Target, a LytTr DNA-binding domain-containing protein from Mucilaginibacter: MKQLLNFGTDFSLGAEPDNKKIRLVIYKKDLELVCRKTTLMEIKRFLDSTEEKLFKGRLQLLKDHDHILIKAKNEVAGITTRQALYNYLASVS

Starting binder, a nanobody: QVQLQESGGGLVQAGGSLRLSCAASAASFGISPAGWYRQAPGKERAAAAAALSRGRTYAADSVKGRFTISRDNAKNTVYLQMNSLKPEDTAVYYCAANDPGRPAWAYWGQGTQVTVSS

In silico complex, binder last:
């Protein structure tokens, strides 16, 4: 079963296994808006660091303390917490 | 439990300014992320601006440079300063706040109407 991380908006985040990587997907009203291939290791390093931004493209994670703002193209998709993102990614891997 | 109350909406001429307020009941509101969303007639609700807990802010491209989000922690209030208003800014504006224990915007205000006449 595919579980999504919901933001309380029209957006949600999905993570799909892709060989040794994962495919992060932002959906808007159940349609794929953007995606990004990455690794759990890369995301974990970001969450554990003082870096404020992960990814440079159409999907960006912007961190301020324990909160992470998800930006998809030119829209704020939503906000989550470091712990919630950790837990979600663990549940799908 | 957080309750959010928006105020400051109304009718304004194009090129004008308006300041929206969102008062929160919870003492911890000032450390939680806050955001302003808007829903224009016939469109889906979309983010206009957001502020993270340490003052980092984001604005939609359509309002960047014109809208500024700020907060007054002593009053437990978040503001949206809207300058150089355009008719396309006409919408119901909603305040949203995060619950620290949840991964989503947990609290929403009732909305305040902003109408920009040409």
């Amino acid at each position: 079963m595919k579980q999504l991380l919901n933001f309380g908006t029209d957006f949600s985040l999905g993570a799909e296994p892709d060989n040794k990587k994962i495919r992060l997907v932002i959906y808007k009203k159940d349609l794929e808006l953007v995606c990004r291939k990455t690794t759990l290791m890369e995301i974990k390093r970001f969450l554990d660091s003082t870096e404020e931004k992960l990814f440079k493209g159409r999907l960006q994670l912007l961190k301020d303390h324990d909160h992470i703002l998800i930006k998809a193209k030119n829209e704020v998709a939503g906000i989550t917490t470091r712990q919630a993102l950790y837990n979600y990614l663990a549940s799908v891997s | 439990q957080v309750q959010l109350q928006e105020s400051g909406g109304g009718l304004v001429q194009a090129g004008g300014s308006l300041r929206l307020s969102c008062a929160a009941s919870a003492a911890s509101f000032g450390i939680s992320p806050a955001g302003w969303y808007r829903q224009a007639p016939g469109k889906e609700r979309a983010a206009a601006a957001a502020a993270l807990s340490r003052g980092r802010t984001y604005a939609a491209d359509s309002v960047k440079g014109r809208f500024t989000i700020s907060r007054d922690n002593a009053k437990n209030t978040v503001y949206l300063q809207m300058n150089s208003l355009k008719p396309e800014d006409t919408a119901v504006y909603y305040c949203a706040a995060n619950d620290p224990g949840r991964p989503a915007w947990a609290y929403w205000g009732q909305g305040t109407q902003v109408t920009v006449s040409s």

The site spans the target's L5 to D10 loop, K28 and K29, and the strands and loops from L62 to A84. The binder meets it with its three CDR loops and part of its framework. Numbering runs sequentially along each chain, with no antibody scheme. Every structure and binding effect here is computed; none is measured.

## Positions 104 and 105

Problem: In CDR3, A104 rests against target F7, while W105 touches target I79 and forms a backbone hydrogen bond with F7. What does A104->G/W105->F do?

Solution: It is predicted to be neutral, so the starting design stays. G104 bonds to the backbone of target I79, and F105 keeps both of tryptophan's contacts, suggesting that a smaller ring can serve.

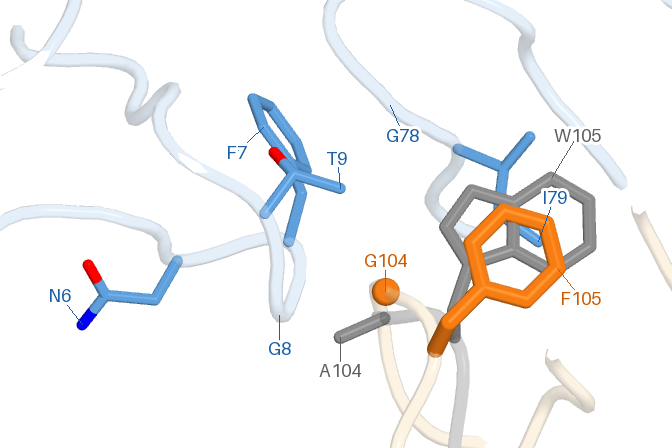
A104->G/W105->F near target F7 and I79, with old side chains gray, new ones orange and target residues blue. In every panel, a dashed line is a polar contact in that particular model; the description keeps to bonds found in a majority of the models.

## Positions 53 and 104

Problem: S53 in CDR2 only grazes target D64, H65 and H67, and A104 touches target F7. How does S53->Q/A104->G fare?

Solution: Predicted affinity increases, and both changes carry forward. The longer Q53 reaches target H67 and hydrogen-bonds to it, G104 bonds to the I79 backbone, and binder G55 gains a backbone bond to D64. Either change could be responsible.

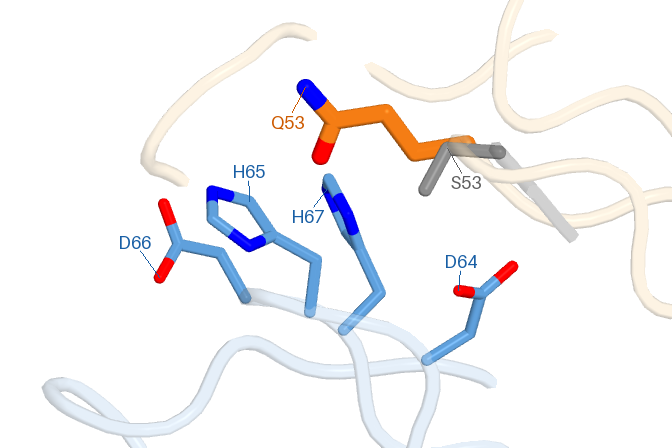
S53->Q beside target D64 to H67.

## Positions 102 and 104

Problem: R102 brushes target T81, and G104 bonds to the I79 backbone. What follows from R102->S/G104->Y?

Solution: The variant scores far below the best design so far, and no reliable binding position emerges. Tyrosine may be too bulky where glycine approaches the target strand, though the loss of arginine could also matter.

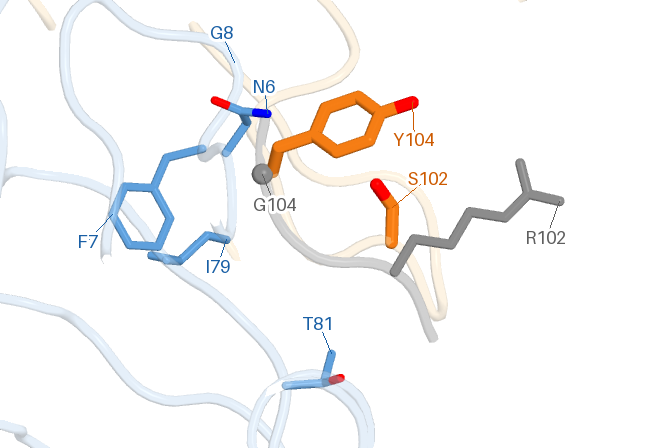
R102->S/G104->Y near target F7, I79 and T81.

## Positions 52 and 98

Problem: Binder L52 lies against target D64, L69 and I79, and N98 hydrogen-bonds to target H67. What about L52->A/N98->F?

Solution: The pair is expected to hurt. F98 contacts target H67, I79 and T80, but A52 reaches only D64. The new ring may not make up for leucine's lost hydrophobic contacts.

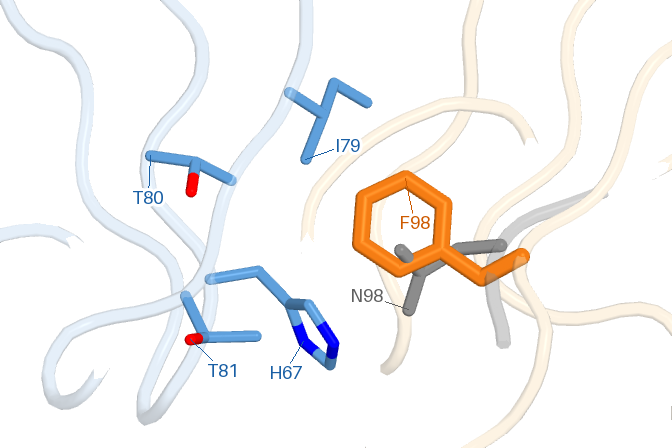
N98->F near target H67, I79 and T80.

## Positions 56 and 104

Problem: R56 forms a salt bridge with target E52 and a backbone bond to D64, while G104 bonds to target I79. Does R56->S/G104->Q help or hurt?

Solution: Predicted affinity decreases. S56 adds a hydrogen bond to target D64 but loses the salt bridge. Q104 trades the I79 bond for contacts with target F7 and G8, and binder Q53 stops resting on H67. Any of these losses may contribute.

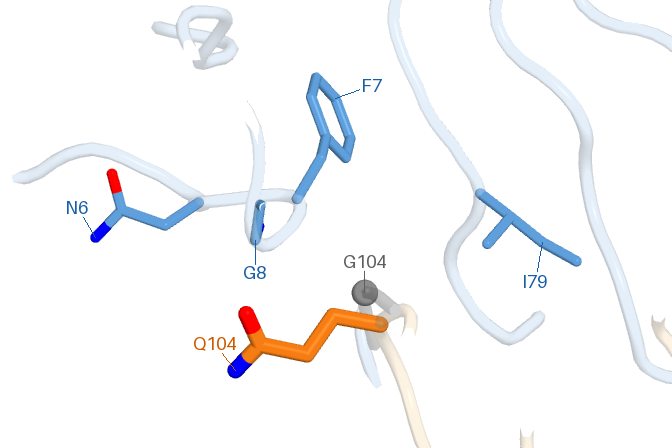
G104->Q near target F7, G8 and I79.

## Position 32

Problem: S32 in CDR1 has no lasting contact with the target. What does S32->A do?

Solution: Predicted binding is essentially unchanged, and serine stays. Alanine makes no lasting contact either, so the hydroxyl probably contributes little.

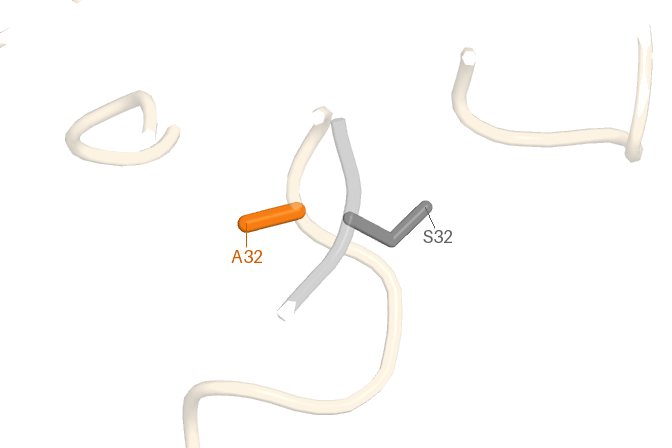
S32->A, with no target residue close enough to draw.

## Position 50

Problem: A50 in CDR2 lightly touches target L69. What happens with A50->K?

Solution: It is predicted to be strongly deleterious, and the binder cannot be placed with confidence. A long, charged side chain probably fits poorly against this hydrophobic surface.

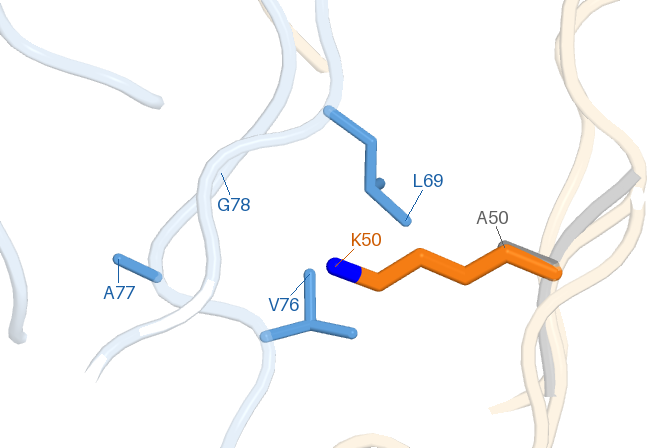
A50->K, laid onto the earlier design's pose, near target L69 and V76.

## Position 50 again

Problem: Given the same light contact between A50 and target L69, how does A50->W fare?

Solution: It is predicted to impair binding. W50 contacts target L69 and V76, but binder Y37, G55 and Y58 each lose a contact, although Y58 gains another. Together with lysine, this suggests there is little room here.

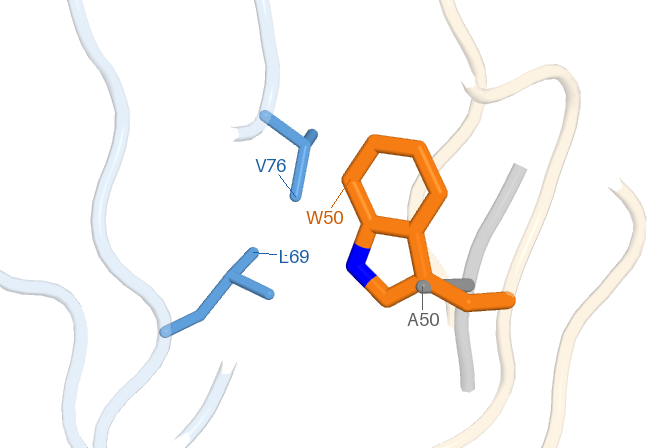
A50->W beside target L69 and V76.

## Position 55

Problem: G55 hydrogen-bonds through its backbone to target D64. What does G55->E do?

Solution: The variant scores level with the best design so far, which keeps glycine. E55 retains the bond, probably because it needs no particular side chain.

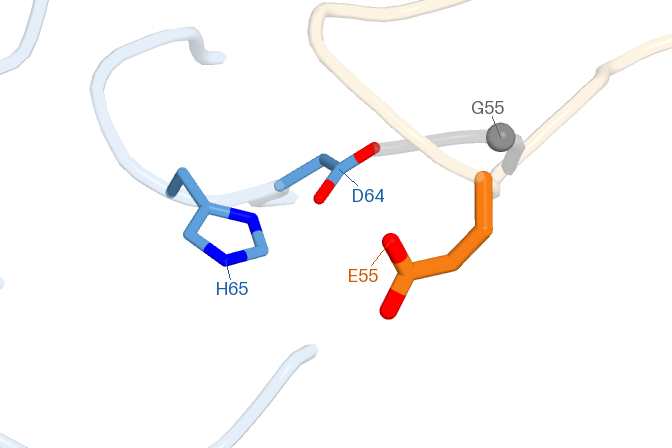
G55->E near target D64 and H65.

## Position 98

Problem: N98 hydrogen-bonds to target H67. What is the effect of N98->G?

Solution: It is predicted to be neutral, and asparagine stays. G98 only skims target I79, and binder Q53 no longer rests on H67. The asparagine's bond seems dispensable, perhaps because water can replace it.

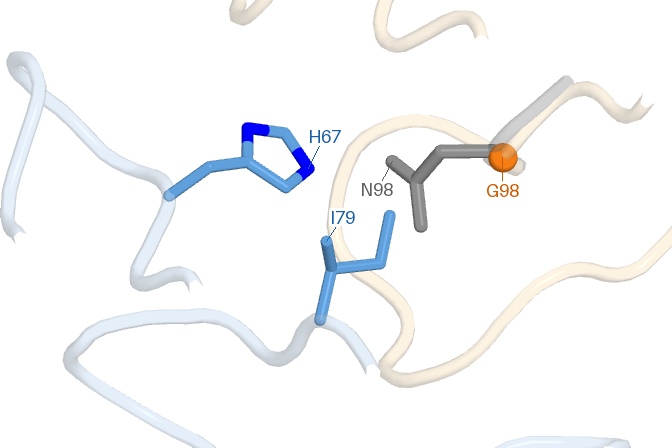
N98->G near target H67 and I79.

## Positions 58 and 104

Problem: Y58 lies across target L69, K71 and V76, and G104 bonds to target I79. What comes of Y58->F/G104->Q?

Solution: This variant is expected to hurt. F58 keeps only a faint contact with target L69, Q104 again swaps I79 for F7 and G8, and binder P103 moves from L5 toward T81. Both variants containing Q104 lose ground, which casts suspicion on it without isolating it.

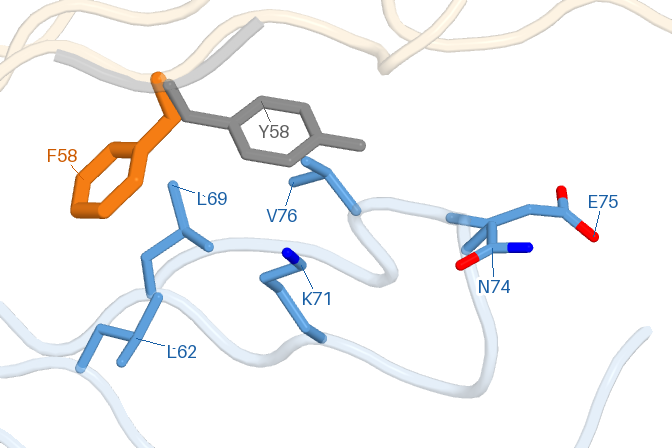
Y58->F near target L69, K71 and V76.

## Positions 33 and 100

Problem: P33 touches target H67 and I79, while P100 has no persistent contact. How does P33->A/P100->L fare?

Solution: It is predicted to be beneficial, and both changes are kept. A33 and L100 each contact target H67, and binder Q53 now hydrogen-bonds to D66. Leucine may help cover the histidine ring, and removing prolines may let the loops settle differently.

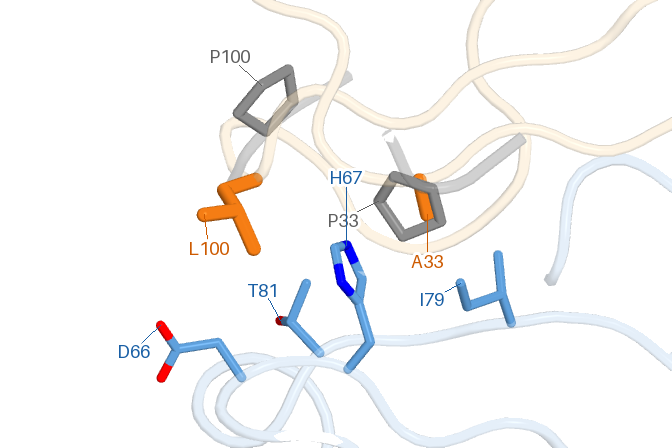
P33->A/P100->L near target D66, H67 and I79.

## Positions 104 and 105 again

Problem: G104 and W105 bond to the backbones of target I79 and F7, respectively, and W105 also touches I79. What does G104->S/W105->T do?

Solution: Predicted affinity decreases sharply. The binder shifts, both backbone bonds vanish, and binder E44 loses its salt bridges to target K28 and K29. T105 holds no stable contact, so an aromatic ring may be needed, though serine could share the blame.

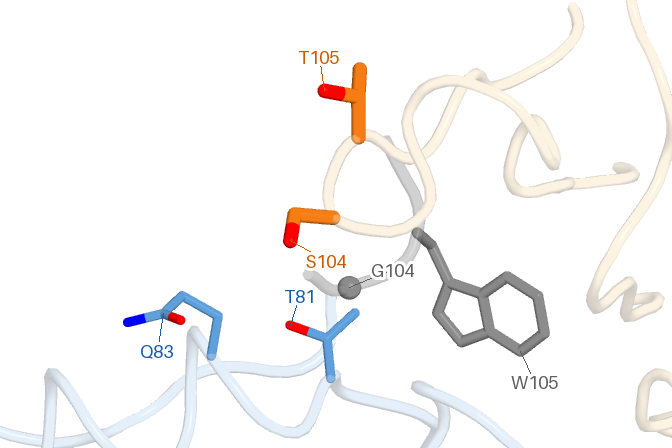
G104->S/W105->T near target T81 and Q83, with the old binder laid onto the new pose.

## Position 56

Problem: R56 makes a salt bridge with target E52, bonds to the K63 backbone, and contacts D64. What about R56->Y?

Solution: It is predicted to improve binding and joins the best design so far. Y56 loses the E52 and K63 contacts but still lies against target D64 with its backbone bond intact, while binder L52 gains contact with H67. A rigid ring may suit this spot better than a flexible, charged chain.

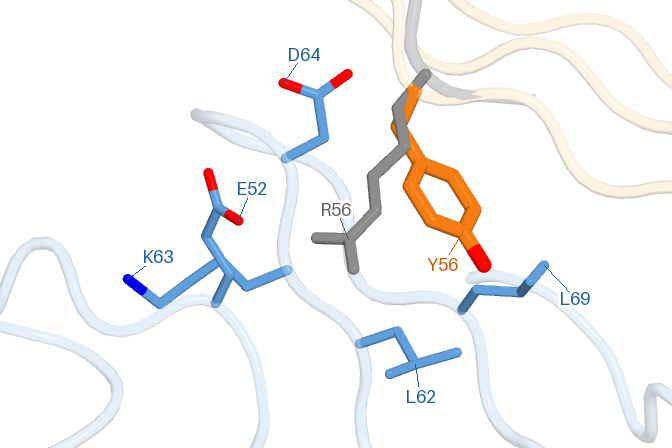
R56->Y near target E52, K63 and D64.

## Position 52

Problem: Binder L52 sits against target D64, H67 and I79. What does L52->I do?

Solution: The variant scores far below the best design so far. I52 touches the same residues, so the contacts do not explain the drop. Isoleucine branches closer to the backbone, which may spoil a close fit.

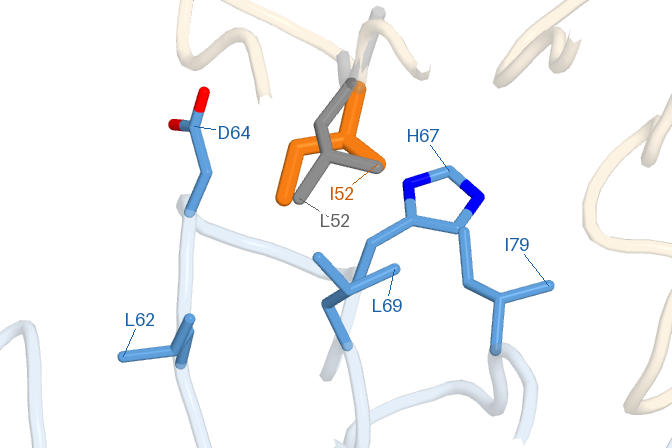
L52->I near target D64, H67 and I79.

## Positions 55 and 58

Problem: G55 bonds through its backbone to target D64, and Y58 covers target L69 and V76. What follows from G55->K/Y58->R?

Solution: The pair is predicted to impair binding severely. K55 gains a salt bridge with target E52, but R58 loses V76 and sits near the positive K71. Repulsion and lost hydrophobic contact are plausible causes, though lysine is not tested alone.

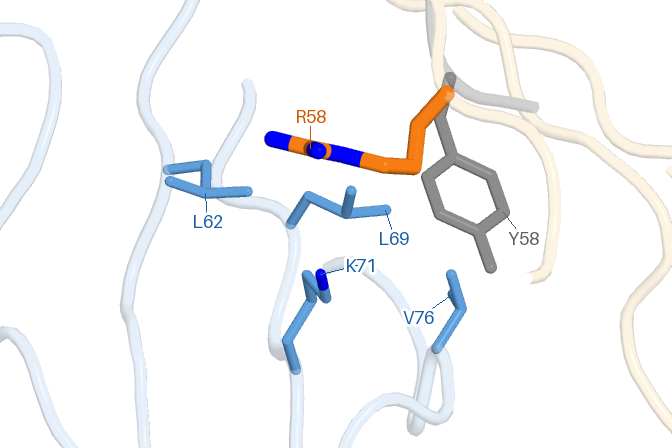
Y58->R near target L69, K71 and V76.

## Position 100

Problem: L100 rests on target H67. How does L100->K fare?

Solution: It is expected to hurt. K100 finds no lasting partner, even with the acidic target D66 nearby. This single change suggests that leucine's nonpolar contact is useful.

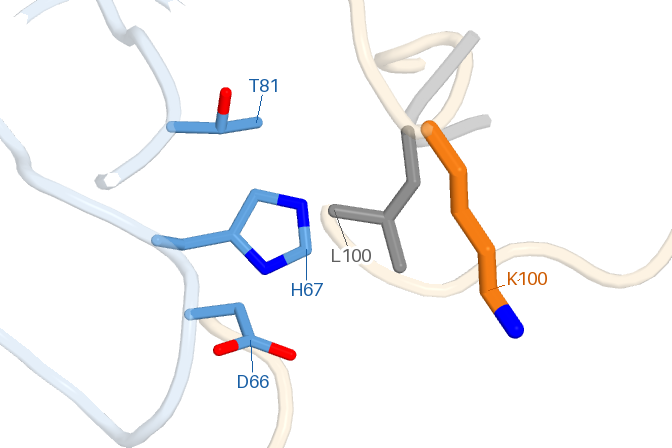
L100->K near target D66 and H67.

## Position 33

Problem: A33 touches target H67. What happens with A33->R?

Solution: Predicted affinity decreases steeply, and the modelled complex has no dependable arrangement. Both proline and alanine fit here, so arginine is probably too long or too charged.

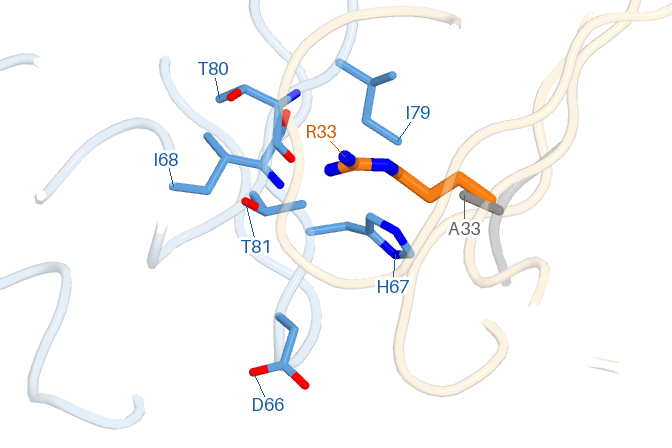
A33->R, laid onto the earlier design's pose, near target H67 and I79.

## What the target wants

The best design overall carries P33->A/S53->Q/R56->Y/P100->L/A104->G: QVQLQESGGGLVQAGGSLRLSCAASAASFGISAAGWYRQAPGKERAAAAAALQRGYTYAADSVKGRFTISRDNAKNTVYLQMNSLKPEDTAVYYCAANDLGRPGWAYWGQGTQVTVSS

Its predicted binding is far better than that of the start, with moderate confidence in the modelled interface.

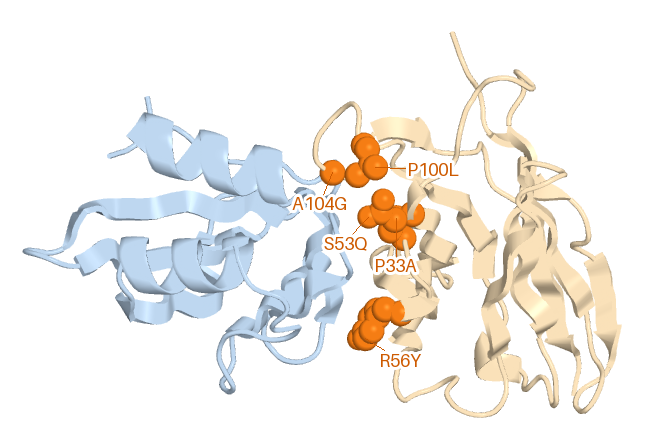
The final complex, with the target pale blue, the binder pale orange and the changed side chains as orange spheres.

The predictions favor a CDR2 that fits closely around target D64 to H67, with leucine specifically at binder position 52, a hydrogen-bonding Q53, backbone bonds from 54 to 56, and tyrosine at 56. They also favor Y58 over target L69 and V76, and a small residue at 33 with nonpolar L100 against target H67. In CDR3, glycine at 104 and an aromatic ring at 105 accompany the backbone bonds to target I79 and F7. Binder positions 32, 55 and 98 tolerate the single changes tried.

The predictions argue against large side chains at binder 33 and 50, isoleucine at 52 and lysine at 100. Less certainly, since these come from paired changes, they disfavor bulk at 104 and positive charge at 58. Against this target, shape seems to count for more than a salt bridge to its E52.